Q: The target is a cytosolic protein with this sequence: MAKRINNQSIVGDILNQIIKTNKLESGLNQVSVIDAWKNLMGNGVNNYTRSVSLRNNILYVELTSSVLREELSYGKDKIIKMINEELGKEVVKDVVLR

The starting antibody Fv is: VH: EVQLVQSGAEVKKPGASVKVSCKASGYTFTHYTYHWVRQAPGQGLEWIGGINPDFDRTFYRRKFQGRVTMTADTSTSTVYMELSSLRSEDTAVYYCARAEIFPFTLDYWGQGTLVTVSS VL: DVQVTQSPSSLSASVGDRVTITCRSSESLLDLLGKNFLSWYLHKPGKAPQLLIYEASNRASGVPDRFSGSGSGTDFTLTISSLQPEDFATYYCQQGLKLPLTFGQGTKVEIK

Predicted complex (target, then binder):
Amino acid sequence: MAKRINNQSIVGDILNQIIKTNKLESGLNQVSVIDAWKNLMGNGVNNYTRSVSLRNNILYVELTSSVLREELSYGKDKIIKMINEELGKEVVKDVVLR
Amino acid sequence: EVQLVQSGAEVKKPGASVKVSCKASGYTFTHYTYHWVRQAPGQGLEWIGGINPDFDRTFYRRKFQGRVTMTADTSTSTVYMELSSLRSEDTAVYYCARAEIFPFTLDYWGQGTLVTVSS
Amino acid sequence: DVQVTQSPSSLSASVGDRVTITCRSSESLLDLLGKNFLSWYLHKPGKAPQLLIYEASNRASGVPDRFSGSGSGTDFTLTISSLQPEDFATYYCQQGLKLPLTFGQGTKVEIK
Repeated sequence: MAKRINNQSIVGDILNQIIKTNKLESGLNQVSVIDAWKNLMGNGVNNYTRSVSLRNNILYVELTSSVLREELSYGKDKIIKMINEELGKEVVKDVVLR
Repeated sequence: EVQLVQSGAEVKKPGASVKVSCKASGYTFTHYTYHWVRQAPGQGLEWIGGINPDFDRTFYRRKFQGRVTMTADTSTSTVYMELSSLRSEDTAVYYCARAEIFPFTLDYWGQGTLVTVSS
Repeated sequence: DVQVTQSPSSLSASVGDRVTITCRSSESLLDLLGKNFLSWYLHKPGKAPQLLIYEASNRASGVPDRFSGSGSGTDFTLTISSLQPEDFATYYCQQGLKLPLTFGQGTKVEIK
């Protein structure tokens, strides 16, 4: 009973630490992606960007101009490359412009 | 200092093609779009089209679709406009200008290139 | 296509005069953030066009404060409060909200 409880408790502690580390890394990636967008996009793009977020390696960008959304749609692959190069790691796998 | 420097004047016969260059300096070339605007004698400014070099995106006014090609060389920070099947009404000064991806405000312009089409 | 129409097509004025040029758009140039994508340019023969006003009312860098822009939606005005010798030129409005980019036909300001 006690020995079995200790083994389950150790596994539970390891799983909780893995979950906490992943949540912290995910939160840091979200902040880094927002900063990367700001640094890499010009004043015009940033003035019409309502929000930037990262979920499941997908960059979600909310834009206040349908014209800007159409123009950025031609550069999705370049945007992915630029952001990942700025971060020094492959965080973004796709971009959704909304 | 932001500069757009265009190639020199050209004289062409009807039916020929012309290629005008526009070299950018003093800023990050790929952060902008580049637009071509012309002015025929006694006329106003007419937008021809533009290019986003970073996205490999061209956009042409419908009137020029099929006769105009815009290209860019990022290694030399140069954009080009080629207009084919020239007619006498294509005689104009051709300007390059830059804008952000959005909005389309043309904040810096080249000095202009006179293209004369005469038989 | 968004059309922009300027008035007048030409005017004569003296140094020190107040000059007003109007521009009317066939569609609203106002965006969701309350900005108007109308620009004004100055153009002299043999020179590059020069940006004067962007977003209807903002002076470009280095542009004297005698130049001002106003208006919203479809109706816009460029005002030169006290005309100087270097201000005799042709002025163009341009909408930058949508492709194709479109210019007014121009207003030539001449010495009286």

A: Every structure and binding change discussed here is a computational prediction, not an observation.

Q: Numbering each chain sequentially, heavy Phe55 in CDR-H2 rests against target Leu72, Gly75, Lys78 and Ile79. What does heavy F55V do to the strength of the complex?

A: It is predicted to weaken it greatly. No reliable bound arrangement emerges, so there are no new contacts to read. Valine may be too short to cover this helical patch.

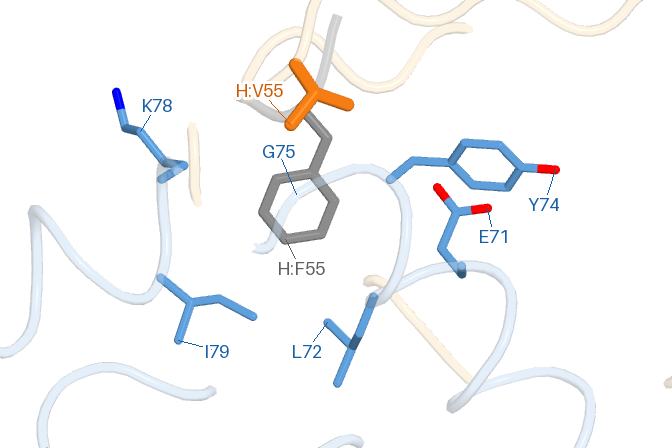
Heavy F55V, with the old side chain gray, the new one orange, and target residues including Leu72, Gly75 and Ile79 blue. These views use one predicted model apiece and draw its polar contacts as dashes; the description keeps to bonds found in a majority of the models.

Q: Heavy Arg57 in CDR-H2 forms a salt bridge with target Glu71 and touches Tyr74. Is heavy R57H beneficial, detrimental or neutral?

A: Beneficial in the prediction, and it becomes the baseline. Histidine hydrogen-bonds to target Glu71 and lies against both it and Tyr74. Glu71 also gains a hydrogen bond from heavy Asn52 and contacts with heavy Phe55 and Ile101. The compact ring may let its neighbours gather around the glutamate, outweighing the lost salt bridge.

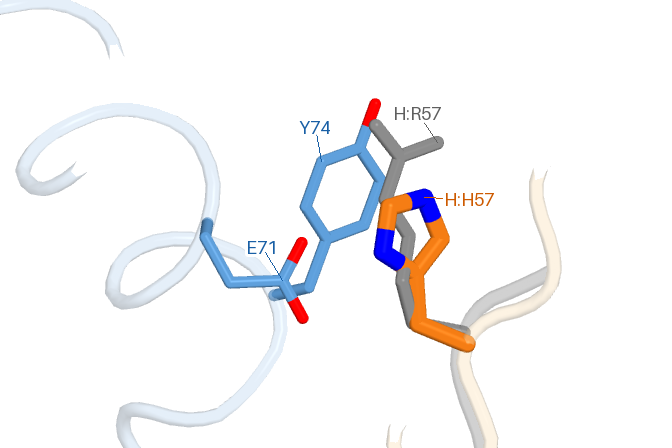
Heavy R57H beside target Glu71 and Tyr74.

Q: In CDR-L1, light Leu32 has no stable target contact, while light Phe37 leans on target Tyr48. Would you expect light L32E+F37L to help engagement?

A: Yes, it should help greatly, and both mutations join the baseline. Light Glu32 reaches target Thr64, light Leu37 only grazes target Tyr48, and light Asp31 now touches and hydrogen-bonds to that tyrosine. Heavy Asp54 loses its salt bridge, and heavy Glu100 and Pro103 lose some packing. The loop may settle better against these polar side chains, but neither mutation can be credited alone.

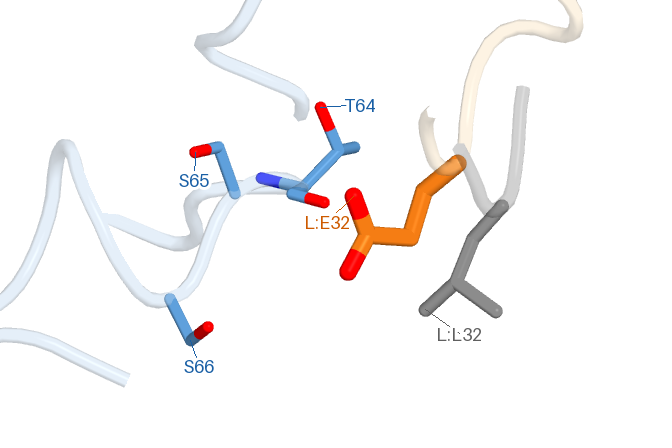
Light L32E beside target Thr64, Ser65 and Ser66.

Q: Heavy Phe55 now touches target Glu71, Leu72, Tyr74, Gly75, Lys78 and Ile79. What does heavy F55L do to the complex?

A: It weakens the modelled binding. Leucine keeps only target Leu72 and Gly75, and heavy Asn52 loses its hydrogen bond to target Glu71. Despite gains at heavy Asp54 and light Glu32, leucine's shape probably leaves too much of the patch uncovered, including target Ile79.

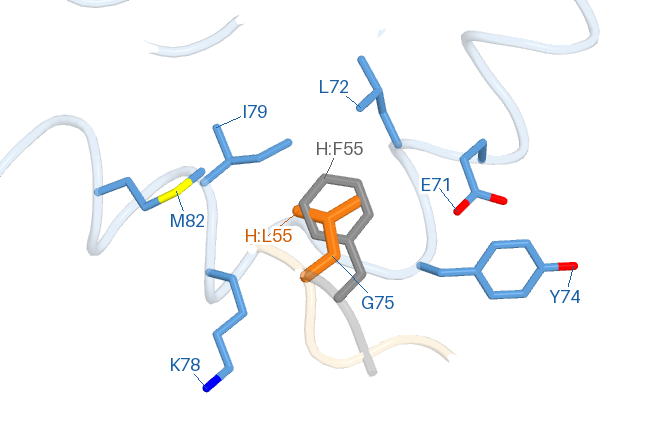
Heavy F55L with target residues including Leu72, Gly75, Ile79 and Met82.

Q: Starting from those same phenylalanine contacts, which label fits heavy F55N: beneficial, detrimental or neutral?

A: Strongly detrimental, as predicted. Asparagine hydrogen-bonds to the side chain and backbone of target Glu71 and touches Tyr74, but gives up Leu72, Gly75, Lys78 and Ile79. Polar bonds apparently cannot replace the nonpolar packing here.

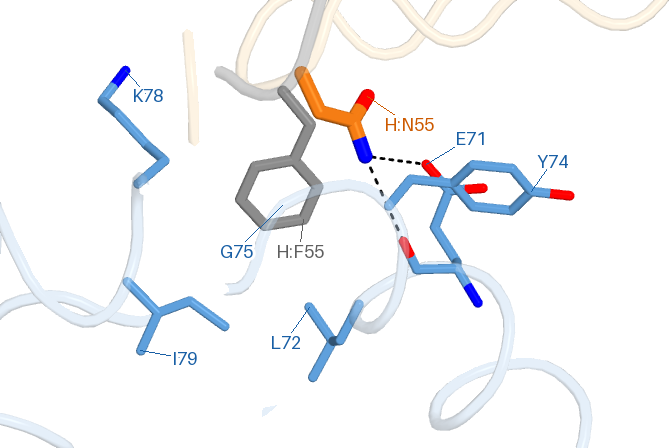
Heavy F55N with target residues including Glu71, Tyr74 and Ile79.

Q: Heavy Ile101 in CDR-H3 sits against target Val45. Should heavy I101L help the binder engage?

A: No, predicted engagement is about the same, so isoleucine stays. Leucine keeps target Val45 and adds Glu71, suggesting that either of these similarly sized hydrophobic residues can serve.

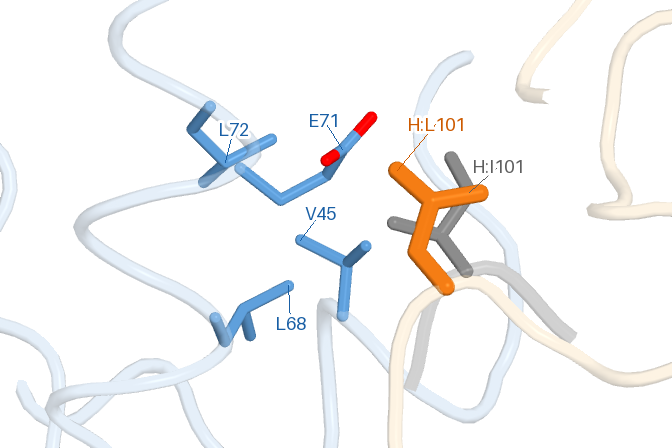
Heavy I101L among target Val45, Leu68, Glu71 and Leu72.

Q: Heavy His31 in CDR-H1 touches target Leu40 and Met82 and hydrogen-bonds to the Leu40 backbone. How does heavy H31Y affect binding strength?

A: Nothing notable is predicted, and histidine stays. Tyrosine finds no lasting contact, while heavy Asp54 regains its salt bridge with target Lys78. The changes may offset each other, or the histidine contacts may matter little.

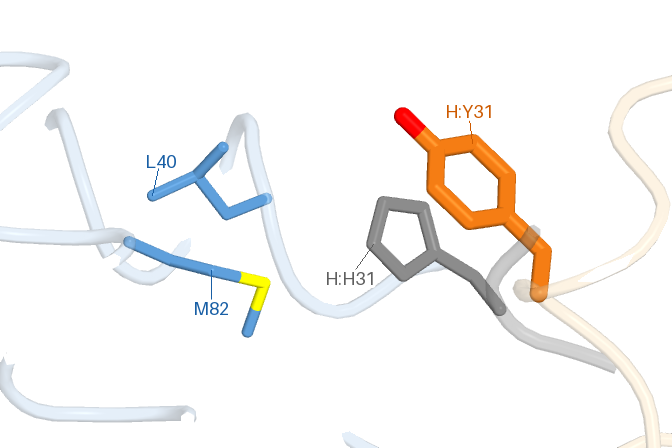
Heavy H31Y with target Leu40 and Met82.

Q: Heavy Phe102 in CDR-H3 nestles among target Tyr48, Ser65, Val67 and Leu68. Is heavy F102Y beneficial, detrimental or neutral?

A: Neutral as computed, so the baseline holds. Tyrosine keeps all but target Ser65, and light Leu33 picks up target Asn47. The shared aromatic ring probably does the work, with little added by the hydroxyl.

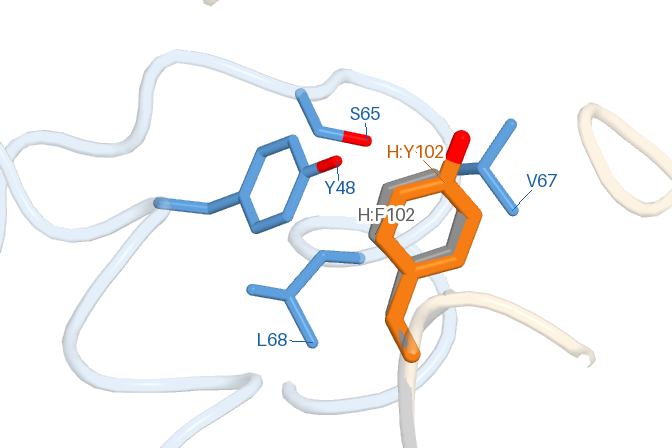
Heavy F102Y among target Tyr48, Ser65, Val67 and Leu68.

Q: Heavy Phe104, also in CDR-H3, contacts target Val67. Would you expect heavy F104L to help?

A: No, modelled engagement seems unaffected, and phenylalanine stays. Leucine only brushes target Val67, while heavy Asn52 closes on target Glu71 and heavy Asp54 pairs with target Lys78. A smaller hydrophobic side chain appears adequate.

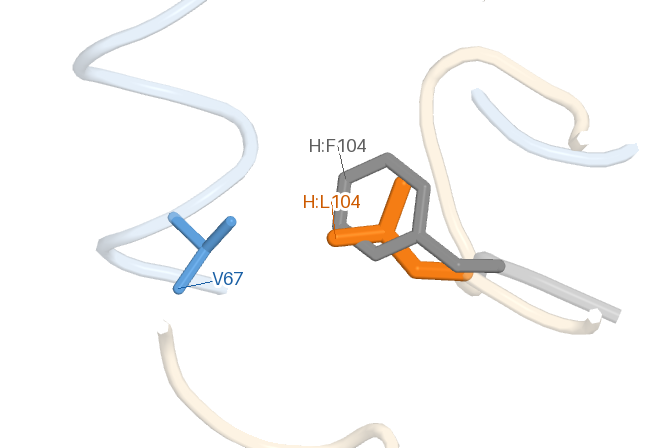
Heavy F104L beside target Val67.

Q: Heavy Asp54 in CDR-H2 scarcely reaches target Lys78 in the baseline. What does heavy D54L do to the strength of the complex?

A: It is predicted to strengthen it, and this variant becomes the baseline. Leucine settles against target Met82. Heavy His31 gains target Met41 and Gly42, and heavy Asn52 packs against target Glu71, though heavy Phe55 loses target Glu71 and Tyr74. A nonpolar partner for methionine seems worth more than a marginal charge pair.

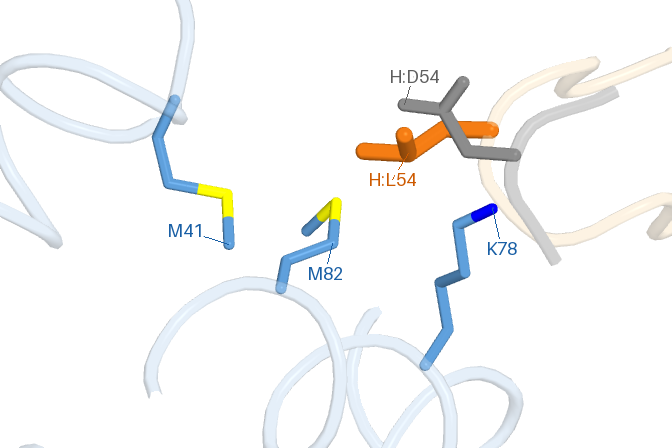
Heavy D54L with target Met41, Lys78 and Met82.

Q: Heavy Phe104 still touches target Val67. Would you label heavy F104S beneficial, detrimental or neutral?

A: Detrimental, by prediction. Serine makes no consistent contact with the target. Since leucine is tolerated while hardly touching target Val67, the position may need hydrophobic bulk, perhaps partly to support the loop.

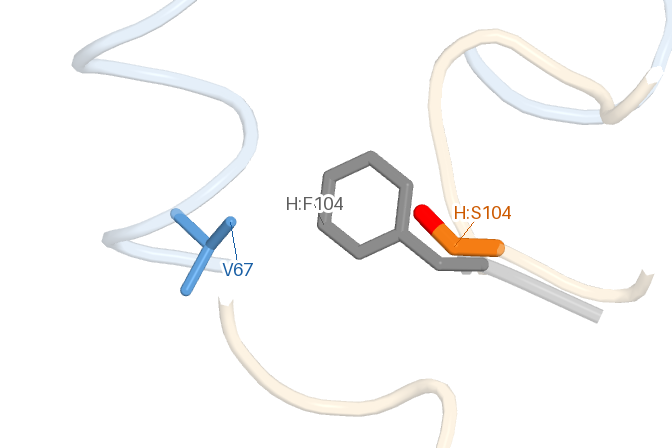
Heavy F104S beside target Val67.

Q: Heavy Phe55 covers target Leu72, Gly75, Lys78 and Ile79, and heavy Phe102 meets target Tyr48, Ser65, Val67 and Leu68. Should heavy F55V+F102S help engagement?

A: No, it is expected to hinder it. Valine touches target Leu72, Tyr74 and Gly75 but misses Ile79, and serine keeps only target Leu68. Target Lys78 gains a salt bridge with heavy Asp56 and a hydrogen bond from the heavy Pro53 backbone. Lost packing probably outweighs those gains, though this variant cannot divide the cost between its mutations.

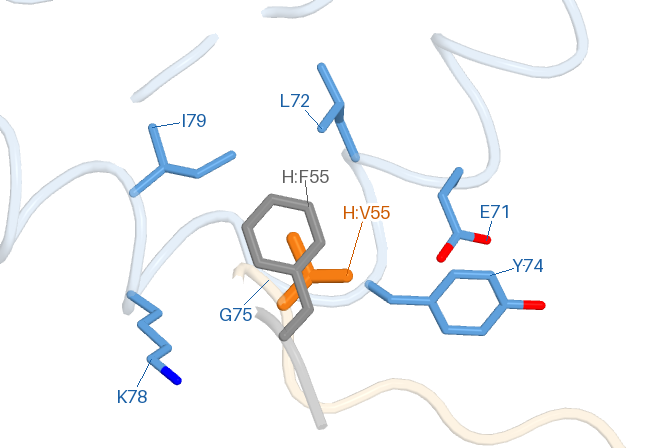
Heavy F55V with target residues including Leu72, Tyr74, Gly75 and Lys78.

Q: Heavy Asn52 in CDR-H2 touches and hydrogen-bonds to target Glu71. What does heavy N52D do to the complex?

A: It weakens the computed binding. Aspartate stays against target Glu71, but two negative charges now meet where the hydrogen bond was. Repulsion is the likely cause, even with heavy Ile101 gaining target Leu68 and Glu71.

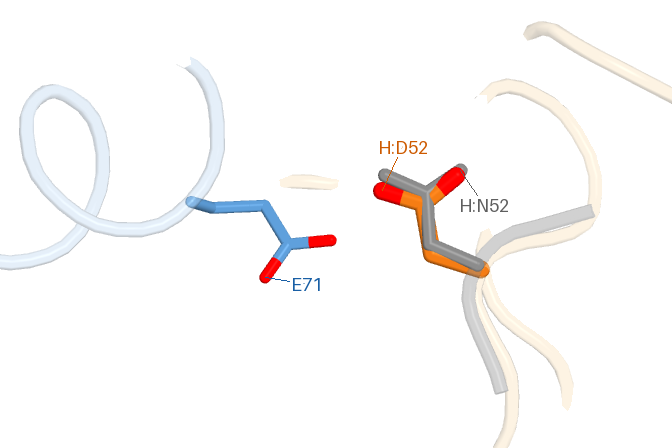
Heavy N52D beside target Glu71.

Q: In this baseline, heavy Pro103 in CDR-H3 lies against target Tyr48. Is heavy P103Y beneficial, detrimental or neutral?

A: Severely detrimental in the prediction. The new tyrosine only skims target Tyr48, which also loses its hydrogen bond to light Asp31. Heavy Glu100 and Phe104 lose their packing against target Gly44 and Val67, respectively. Compact, rigid proline may hold the loop in a shape that several contacts depend on.

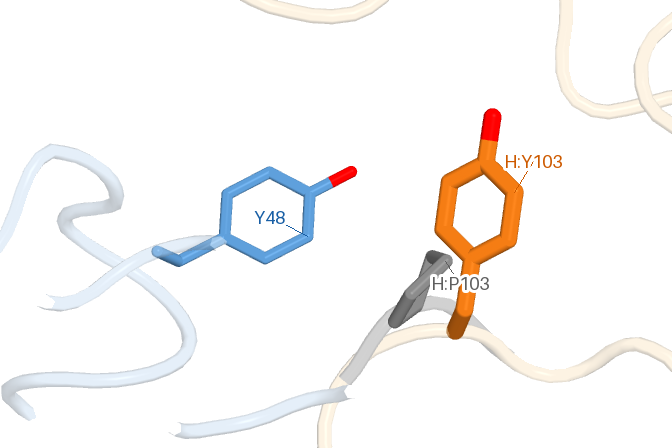
Heavy P103Y beside target Tyr48.

Q: Heavy Phe55 still rests on target Leu72, Gly75, Lys78 and Ile79. Would you expect heavy F55I to help engagement?

A: Yes, it is predicted to help, and it joins the baseline. Isoleucine keeps target Gly75 and Ile79 and trades Leu72 and Lys78 for Glu71 and Tyr74, while heavy Leu54 gains target Leu40 and Met41. None of the other replacements shows contact with target Ile79, so isoleucine's shape and reach may matter. The baselines differ, however, and heavy Leu54 may contribute to the fit.

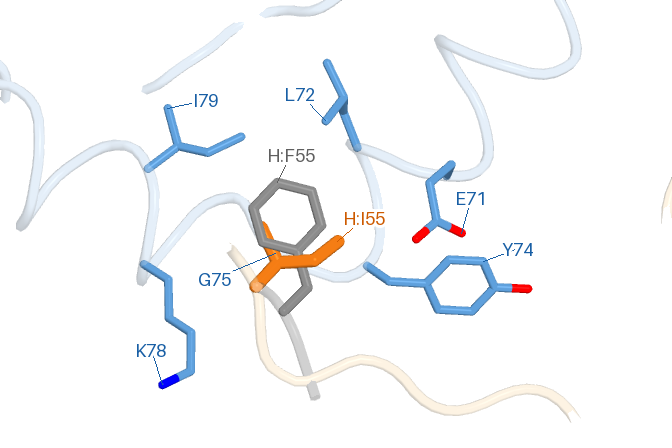
Heavy F55I with target residues including Glu71, Tyr74, Gly75 and Ile79.

Q: Which variant ranks highest overall?

A: The one combining heavy D54L+F55I+R57H with light L32E+F37L. It is predicted to bind far better than the start, with a confidently modelled interface. Its sequence is: VH: EVQLVQSGAEVKKPGASVKVSCKASGYTFTHYTYHWVRQAPGQGLEWIGGINPLIDHTFYRRKFQGRVTMTADTSTSTVYMELSSLRSEDTAVYYCARAEIFPFTLDYWGQGTLVTVSS VL: DVQVTQSPSSLSASVGDRVTITCRSSESLLDELGKNLLSWYLHKPGKAPQLLIYEASNRASGVPDRFSGSGSGTDFTLTISSLQPEDFATYYCQQGLKLPLTFGQGTKVEIK

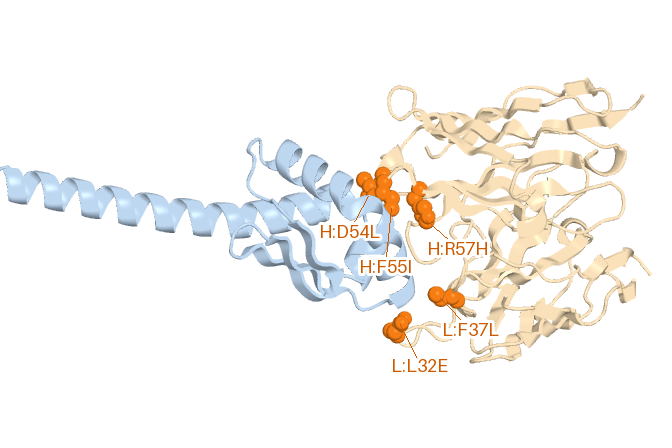
The whole final complex, with the target pale blue, the binder pale orange and side chains that differ from the start as orange spheres.

Q: What does this target want from a binder?

A: The predictions favor well-fitted hydrophobic side chains on its helices, with polar partners for target Glu71 and Tyr48. In CDR-H2, that means heavy Leu54 against target Leu40, Met41 and Met82, heavy Ile55 reaching target Gly75 and Ile79, and heavy Asn52 and His57 hydrogen-bonding to target Glu71.

In CDR-H3, they favor isoleucine or leucine at heavy 101, proline at 103 and hydrophobic bulk at 104, with phenylalanine or tyrosine equally suitable at 102. In CDR-L1, they favor light Glu32 and Leu37 as a pair, with Glu32 beside target Thr64 to Ser66 and light Asp31 bonding to target Tyr48.

They argue against valine, leucine or asparagine at heavy 55, a negative charge at heavy 52, tyrosine at heavy 103 and serine at heavy 104.